The binder covers a surface formed by a helix, the neighboring strand edge and the N-terminal region of its target, a methyltransferase FkbM domain-containing protein from candidate phyla bacteria.

Target sequence: MESTKLGKFSVIYPNNKEYHAIKREIWNQDSYHFESKKNNPFIVDIGAHIGISVLYFKDIYPNSEILAFEPNPISFEILKENIQINGLRNITLVQKAIYKEMGTVVLYIDDTDEMWGSNSSLKEKSWNGLEKTKPIQVQSTTLQEYVKDKEYIDMLKIDTEGTELSILNSNKHILSKVQNISVEYHPSRRTRVKDLLNILNQFFITEIYREGKLLKNPEEKLLTIKGKKRI

The starting design is an 80-residue minibinder: MRRRSLSDDEFSREFKDFRKEWEKFMKNSGTTITRDEDEGVYTFKPSPKGNTKPSKEDREDLLPRLLRFFDLFFRYLRRR

In silico complex, binder last:
Amino acid sequence: MESTKLGKFSVIYPNNKEYHAIKREIWNQDSYHFESKKNNPFIVDIGAHIGISVLYFKDIYPNSEILAFEPNPISFEILKENIQINGLRNITLVQKAIYKEMGTVVLYIDDTDEMWGSNSSLKEKSWNGLEKTKPIQVQSTTLQEYVKDKEYIDMLKIDTEGTELSILNSNKHILSKVQNISVEYHPSRRTRVKDLLNILNQFFITEIYREGKLLKNPEEKLLTIKGKKRI
Amino acid sequence: MRRRSLSDDEFSREFKDFRKEWEKFMKNSGTTITRDEDEGVYTFKPSPKGNTKPSKEDREDLLPRLLRFFDLFFRYLRRR
């Protein structure tokens, strides 16, 4: 376990290679940047991991209200401490997987000492290509349960390492109140990038980024899909 | 010193002691934490007193203890 500075924040993290990759994507490439005229935008962060995205949102909007979900118990403890060591406020953290229903689901965590088990998905194989995972049971919830009383969602970020399509399909009724969306596409045999776009283009004008560069055509690679609500 | 796993009782004591020190730090920093551990929900709100953010000195003292605690905690979880 190590620590460093990230802008004005202190941050703890389990693995140097992963931290620097996440920092490059989020901080250097502005993957989750969005524009809001509000001083206190409402942000939903699905798959908050160790909290680098939460810190990013607090950097660009210090007065934001953040609702963050992370089911992995290892990542969640690190996430909590990254919020606490920086004295951050107006944050609700939920140790549950976003799923179609409330209950219990199986989460596959990376079973390596280097990762400390901080990476996970509802898919058996890890997103980083490691074949060693172990199943754990975690609580699940619906997004509706936590946002039913909200008129607007100023930013919805979805990075769940392979369940993004399922989350979009289950929450189409919520997408109409989302102003900005950012979805990470994780390549797999079951999900094509077009499957995400078929849903997102119903609600948003989308742009597709690979490694911070805007693409004309989608690729079956790790991508960030950014959407702004249609006028 | 021997490398042995913490017992459940030893871990529970270390965690409880660390949690107490951490909560004092957060209370002094002007953040109120509401916990529903059964539901896994943690809310970080402004304190009614509106105290300042954690000082640099307070973070520098706590951060090394936090890193050591996480090393013990995750080793304990992985060996269960």
């Amino acid at each position: 376990m190590e620590s460093t500075k990230l802008g004005k924040f202190s941050v703890i993290y389990p693995n140097n290679k992963e931290y620097h990759a996440i920092k490059r994507e989020i901080w250097n490439q502005d993957s989750y940047h969005f524009e809001s005229k509000k001083n206190n935008p409402f942000i939903v962060d699905i798959g908050a991991h160790i909290g680098i995205s939460v810190l990013y949102f607090k950097d660009i909007y210090p007065n934001s209200e953040i609702l963050a979900f992370e089911p992995n118990p290892i990542s969640f403890e690190i996430l909590k401490e990254n919020i606490q060591i920086n004295g951050l406020r107006n944050i609700t953290l939920v140790q549950k997987a976003i799923y179609k229903e409330m209950g219990t689901v199986v989460l596959y965590i990376d079973d390596t000492d280097e990762m400390w088990g901080s990476n996970s998905s509802l898919k058996e194989k890890s997103w980083n290509g490691l074949e060693k995972t172990k199943p754990i049971q975690v609580q699940s919830t619906t997004l509706q349960e936590y946002v039913k009383d909200k008129e607007y969602i100023d930013m919805l970020k979805i990075d769940t390492e392979g369940t993004e399509l399922s989350i979009l399909n289950s929450n189409k009724h919520i997408l109409s109140k989302v102003q900005n969306i950012s979805v990470e596409y994780h390549p797999s045999r079951r999900t094509r990038v077009k499957d995400l776009l078929n849903i997102l283009n119903q609600f948003f004008i989308t742009e597709i980024y690979r490694e911070g560069k805007l693409l004309k055509n989608p690729e079956e690679k790790l991508l960030t899909i950014k959407g702004k609500k249609r006028i | 010193m021997r490398r042995r796993s913490l017992s459940d009782d030893e871990f529970s004591r270390e965690f409880k002691d660390f949690r107490k020190e951490w909560e004092k730090f957060m209370k002094n920093s002007g953040t109120t934490i509401t916990r529903d551990e059964d539901e896994g929900v943690y809310t970080f709100k402004p304190s009614p007193k509106g105290n300042t953010k954690p000082s640099k000195e307070d973070r520098e003292d706590l951060l090394p203890r936090l890193l050591r605690f996480f090393d013990l905690f995750f080793r304990y979880l992985r060996r269960r």

All structures here are predictions, and every shift in binding is computed from them rather than measured. Each mutant changes the baseline, meaning the best binder so far, and is compared with it.

## Mutant 1

What do G40W, F44M and P46D do in the binder's second strand?

Result: Predicted affinity falls sharply. In the baseline, Gly40 and Phe44 form backbone hydrogen bonds with the target, Phe44 rests against target Ile83, Gln84, Ile91 and Leu93, and Pro46 meets target Arg89. The mutant cannot be placed reliably, which suggests disrupted strand pairing without singling out one change.

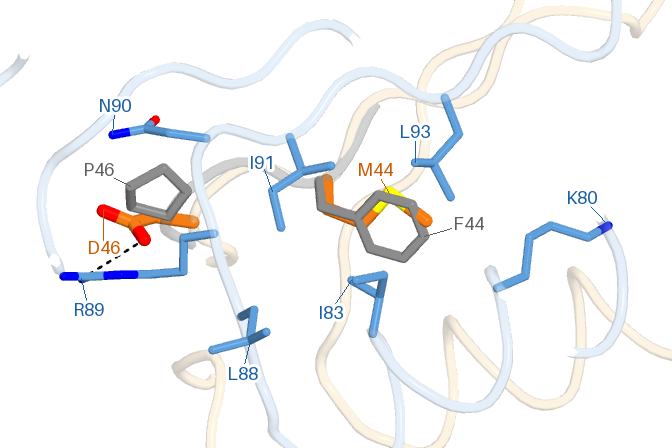
F44M and P46D near target Ile83, Arg89 and Ile91, with old side chains gray, new ones orange and target residues blue. Only one of the repeated predictions is pictured each time, with dashes for its possible hydrogen bonds; some don't hold up in repeat predictions, and the text doesn't count them.

## Mutant 2

What about G40S and F44L in the same strand?

Result: This mutant underperforms in silico, again without a dependable binding pose. Leucine may fill the hydrophobic patch less well than a ring, or serine may fit poorly where Gly40 pairs with target Gln95.

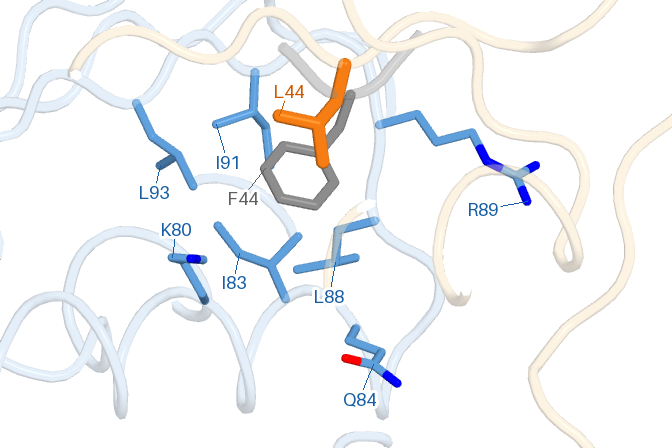
F44L beside target Ile83, Gln84, Ile91 and Leu93.

## Mutant 3

Does R59K, in the binder's second helix, make a difference?

Result: Predicted affinity is about the same. Arg59 lies against target Ile85, whereas lysine keeps the positive charge and hydrogen-bonds to that residue's backbone. Binder Phe25 gains contact with Ile85 while binder Leu67 loses target Ser3. The starting design remains the baseline.

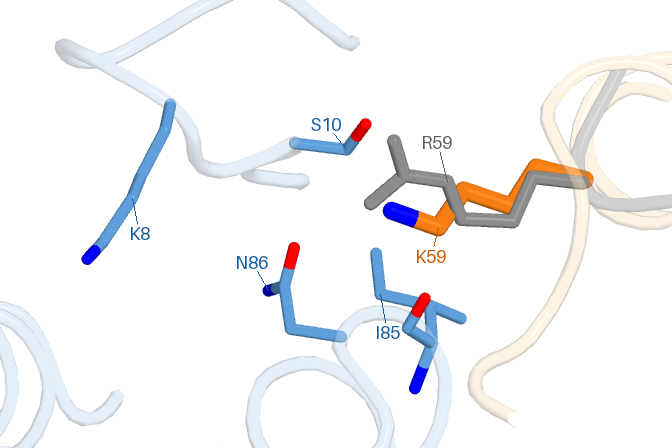
R59K near target Lys8, Ile85 and Asn86.

## Mutant 4

How do L63I and L66S fare further along that helix?

Result: Predicted affinity rises, and both changes are kept. Leu66 lies against target Ile12 and Glu81; serine gives up Ile12 but hydrogen-bonds to Glu81. Ile63 only grazes the target, where Leu63 touches its Ser3 and Ile85, and binder Trp22, Thr31 and Phe70 also lose contacts. A hydroxyl plausibly suits the charged glutamate better than leucine does, though neither change is tested alone.

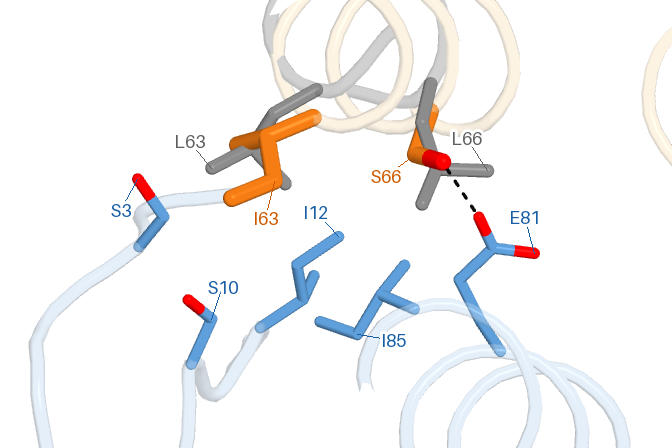
L66S and L63I with target Ser3, Ile12, Glu81 and Ile85.

## Mutant 5

What follows from T31V in the binder's first strand?

Result: The mutant outperforms the baseline in silico and replaces it. Thr31 only brushes the target loop from Gly87 to Arg89, while valine settles against Gly87 and Arg89. Exchanging a hydroxyl for a methyl preserves the branched shape and probably improves nonpolar packing.

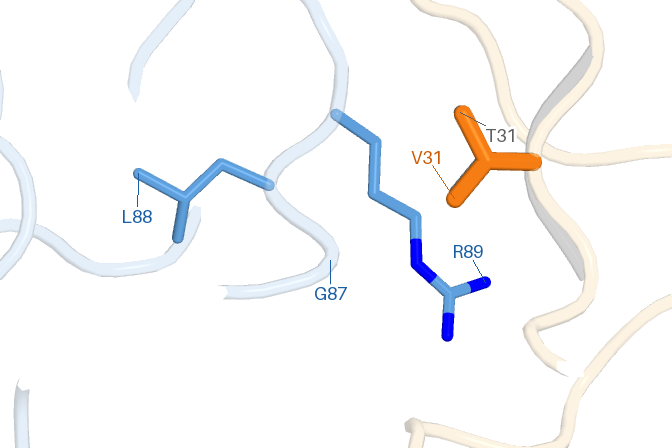
T31V beside target Gly87, Leu88 and Arg89.

## Mutant 6

What happens with G50A in a binder loop and D71L in the second helix?

Result: Predicted affinity is lower, so neither is kept. Position 50 has no lasting target contact in either form. Leu71 loses the aspartate's faint touch on target Met1, and binder Pro54 leaves target Gly87. Replacing a flexible glycine may reshape the loop, but the leucine could also contribute.

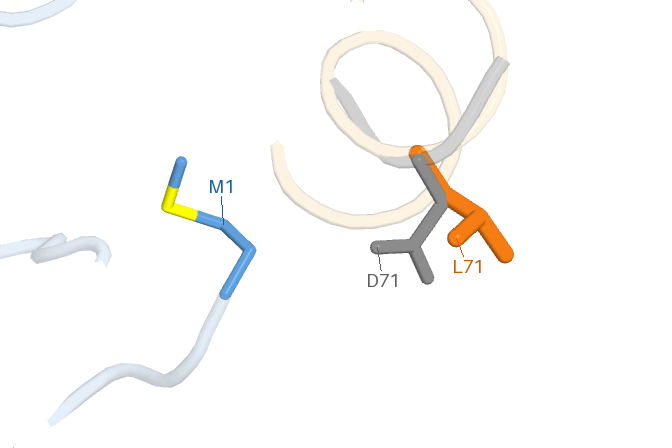
D71L near target Met1.

## Mutant 7

How does the binder respond to D38N, Y42R and F44M, in and just before its second strand?

Result: Predicted affinity is far lower, and no reliable pose emerges. In the baseline, Asp38 hydrogen-bonds through its backbone to target Gln139, while Tyr42 pairs with target Leu93 and leans on target Phe76 and Lys80. Arginine might be repelled by that lysine, and losing the rings at both 42 and 44 could loosen the strand.

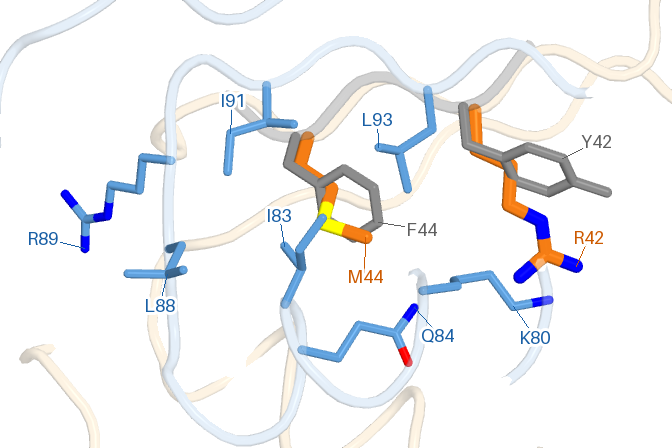
F44M and Y42R near target Lys80, Ile83 and Leu93.

## Mutant 8

What comes of F44Y together with the loop change P54M?

Result: Predicted affinity holds roughly level, and the baseline stays. Tyr44 preserves the phenylalanine's packing and backbone pairing and adds a hydrogen bond to target Gln84. Met54 hardly reaches target Gly87, on which the proline rests, and binder Leu67 loses target Ser3. The gain and losses may cancel.

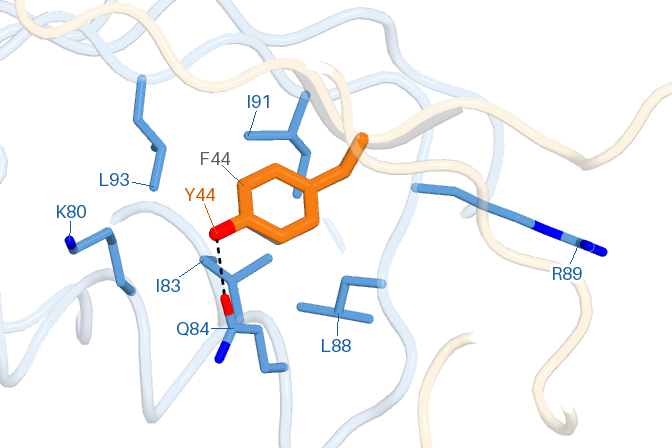
F44Y with target Ile83, Gln84, Ile91 and Leu93.

## Mutant 9

What is the effect of I33W in the first strand and R59F in the second helix?

Result: The pair underperforms badly in silico and is dropped. Ile33 touches target Gln84, but tryptophan finds no steady partner. Phe59 meets target Ser10, where the baseline's Arg59 only skims target Lys8, Ile85 and Asn86. The bulky rings may fit poorly, though these contacts do not explain so large a fall.

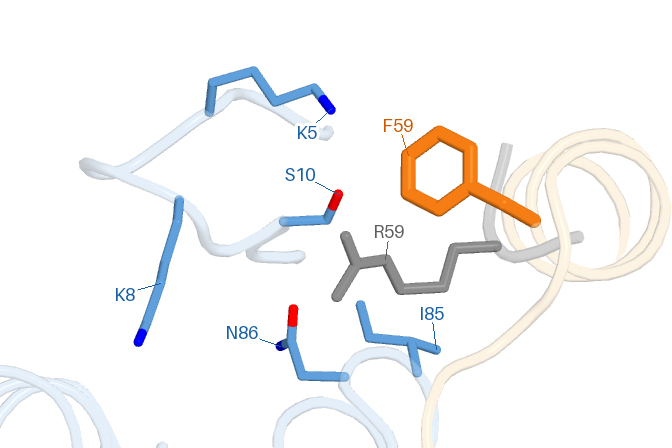
R59F near target Lys8, Ser10, Ile85 and Asn86.

## Mutant 10

How does W22S in the first helix combine with F44Y and D71M?

Result: Predicted affinity is higher, and all three enter the baseline. Tyr44 again adds a hydrogen bond to target Gln84, and Met71 lies against target Met1, which aspartate scarcely reaches. Ser22 gives up the tryptophan's hydrogen bond to target Glu81 and most of its packing, but binder Phe25 and Leu62 now reach target Gln84 and Ile85, respectively. Removing the large ring may let them approach, although the credit cannot be divided.

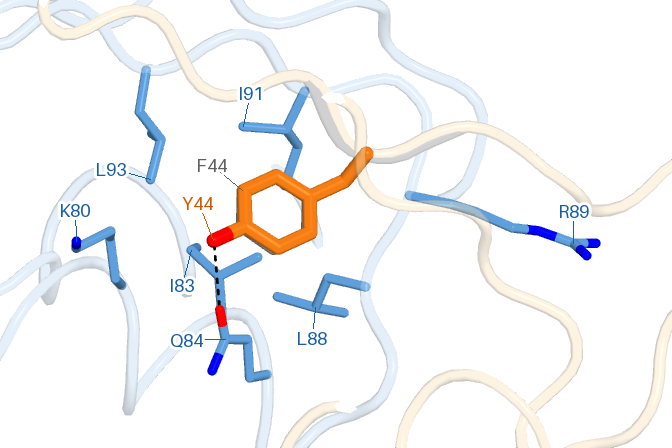
F44Y among target Lys80, Ile83, Gln84 and Ile91.

## Mutant 11

Does M71I matter on its own?

Result: Predicted affinity hardly moves, and Met71 stays. Isoleucine trades the contact with target Met1 for one with target Trp116, so one hydrophobic contact seems to substitute for another.

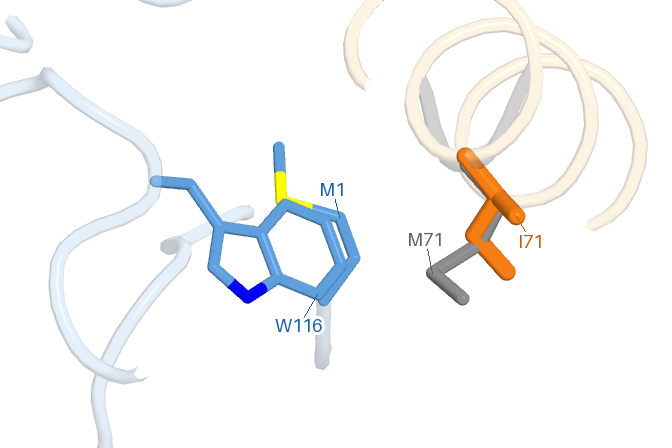
M71I with target Met1 and Trp116.

## Mutant 12

Where do R35P in the first strand and F70Y in the second helix lead?

Result: Predicted affinity falls, and both are discarded. Tyr70 keeps the phenylalanine's contacts with target Met1, Glu77 and Glu81 but loses Ile12 and Ile78, although binder Phe74 picks up the latter. The hydroxyl may be unwelcome among those isoleucines. Position 35 makes no stable contact either way, but proline could distort its strand.

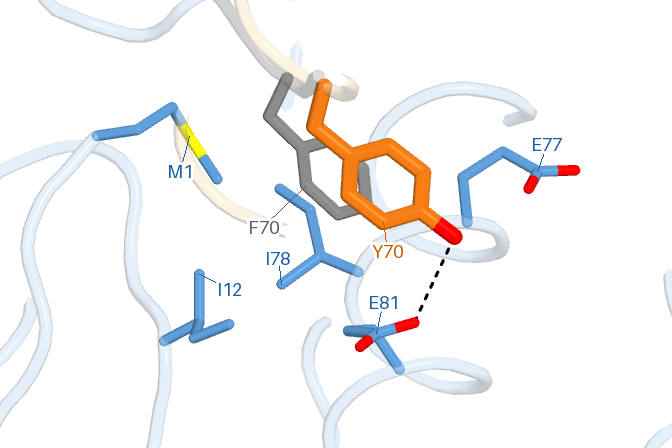
F70Y near target Met1, Ile12, Ile78 and Glu81.

## Mutant 13

What do M26P in the first helix and M71N bring?

Result: The mutant roughly matches the baseline in silico and is not adopted. Pro26 retains target Gln84 but loses Gly87, while Asn71 stays on target Met1 and hydrogen-bonds to its backbone. Elsewhere, gains such as hydrogen bonds from binder Ser22 to target Glu81 and Gln84 may offset losses such as the salt bridge between binder Arg78 and target Asp113.

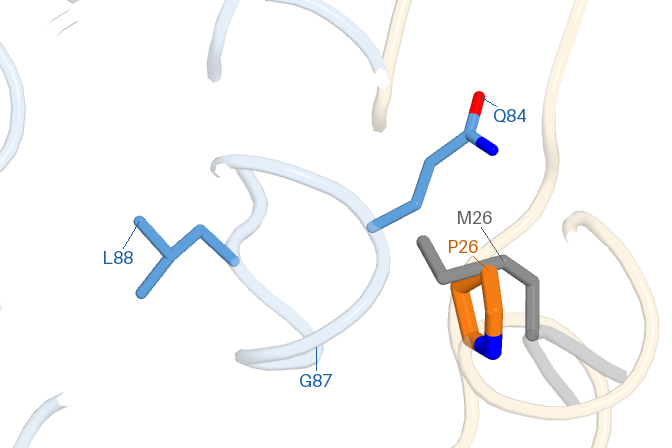
M26P beside target Gln84, Gly87 and Leu88.

## Mutant 14

What if F70V and F74A shrink two side chains on the second helix?

Result: Predicted affinity rises, making this the baseline. Val70 keeps target Met1, Ile78 and Glu81 while losing Ile12 and Glu77; Ala74 keeps target Ile74 and Trp116 while losing Met1 and Pro14. Binder Ile63 now reaches target Ile85, binder Phe69 meets target Glu77, and binder Ser22 hydrogen-bonds to target Gln84. Together, the smaller side chains may let the helix seat better.

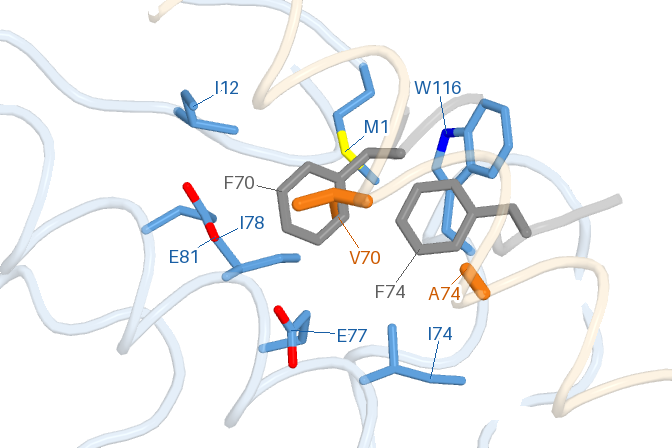
F70V and F74A with target Met1, Ile74, Ile78 and Trp116.

## Mutant 15

How does Y44E fare in the second strand?

Result: Predicted affinity falls steeply, and Tyr44 is retained. With glutamate, the binder has no trustworthy placement. The likely cause is the loss of a ring that covers target Ile83, Ile91 and Leu93, combined with the cost of burying a charge there.

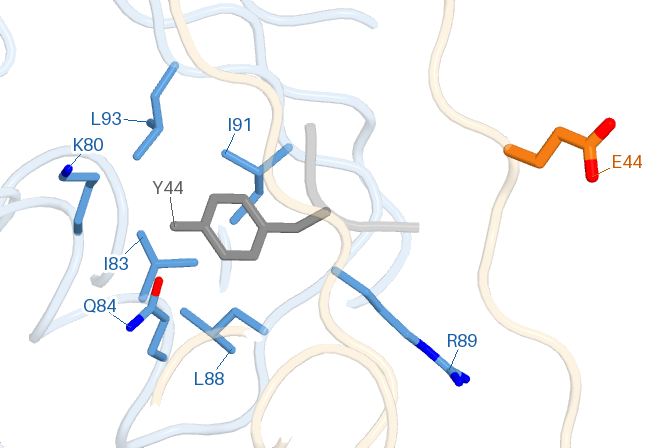
Y44E laid onto the baseline's pose, near target Ile83, Gln84, Ile91 and Leu93.

## Mutant 16

What about R2S near the binder's N-terminus and F18H in its first helix?

Result: Predicted affinity is essentially unchanged, so neither is kept. Position 2 has no lasting contact before or after. His18 touches target Glu81 as Phe18 does and adds a hydrogen bond, perhaps with little net gain because polar groups must shed water to pair. Binder Phe25 and Met26 gain contacts, while binder Pro54 loses target Gly87.

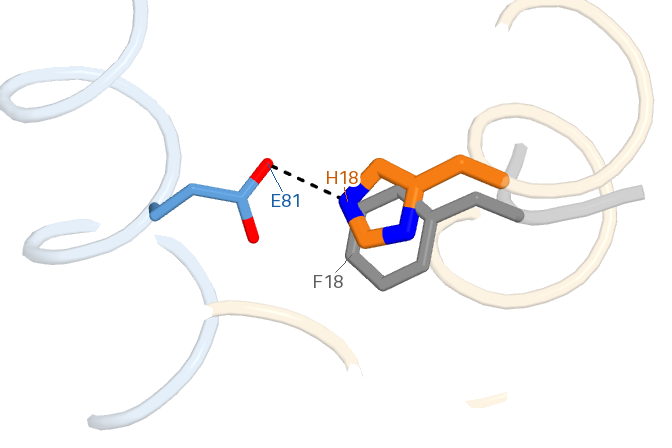
F18H beside target Glu81.

## The best design

Mutant 14 is the best overall, with a confidently modelled interface and far higher predicted affinity than the start. It carries W22S, T31V, F44Y, L63I, L66S, F70V, D71M and F74A.

Final sequence: MRRRSLSDDEFSREFKDFRKESEKFMKNSGVTITRDEDEGVYTYKPSPKGNTKPSKEDREDLIPRSLRFVMLFARYLRRR

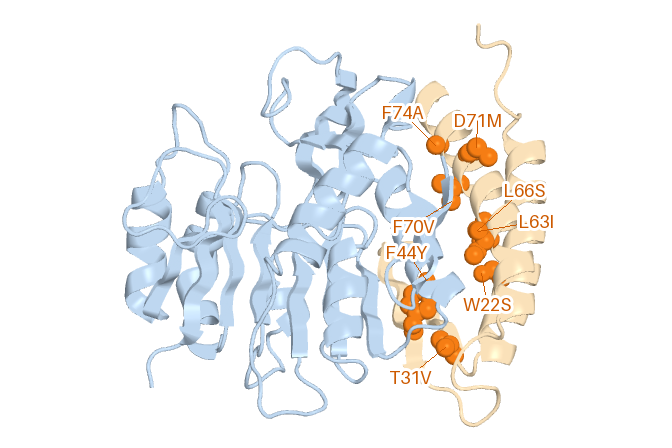
The whole final complex, with the target pale blue, the binder pale orange and side chains that differ from the start as orange spheres.

## What does this target want from a binder?

The predictions favor a binder strand that pairs with the target's backbone between Asn90 and Gln95, using Gly40, Tyr42 and an aromatic residue at 44. Phenylalanine and tyrosine both serve at 44. Glutamate alone is enough to lose the predicted pose, and every mutant with methionine or leucine there also loses it, though alongside other changes.

Around that strand, they favor valine at binder position 31 against the target's Gly87 loop and, on evidence from combined changes, small polar residues at 22 and 66 facing target Gln84 and Glu81. Compact nonpolar residues at binder positions 70 and 74 suit the patch around target Ile74 and Ile78. Position 71 is more tolerant, accepting methionine, isoleucine and, in one combination, asparagine.

The clearest thing to avoid is removing the ring at 44, particularly for a negative charge. The pairs I33W with R59F, R35P with F70Y, and G50A with D71L also lower predicted affinity. Neither extra bulk nor an extra hydrogen bond guarantees a predicted gain on this surface.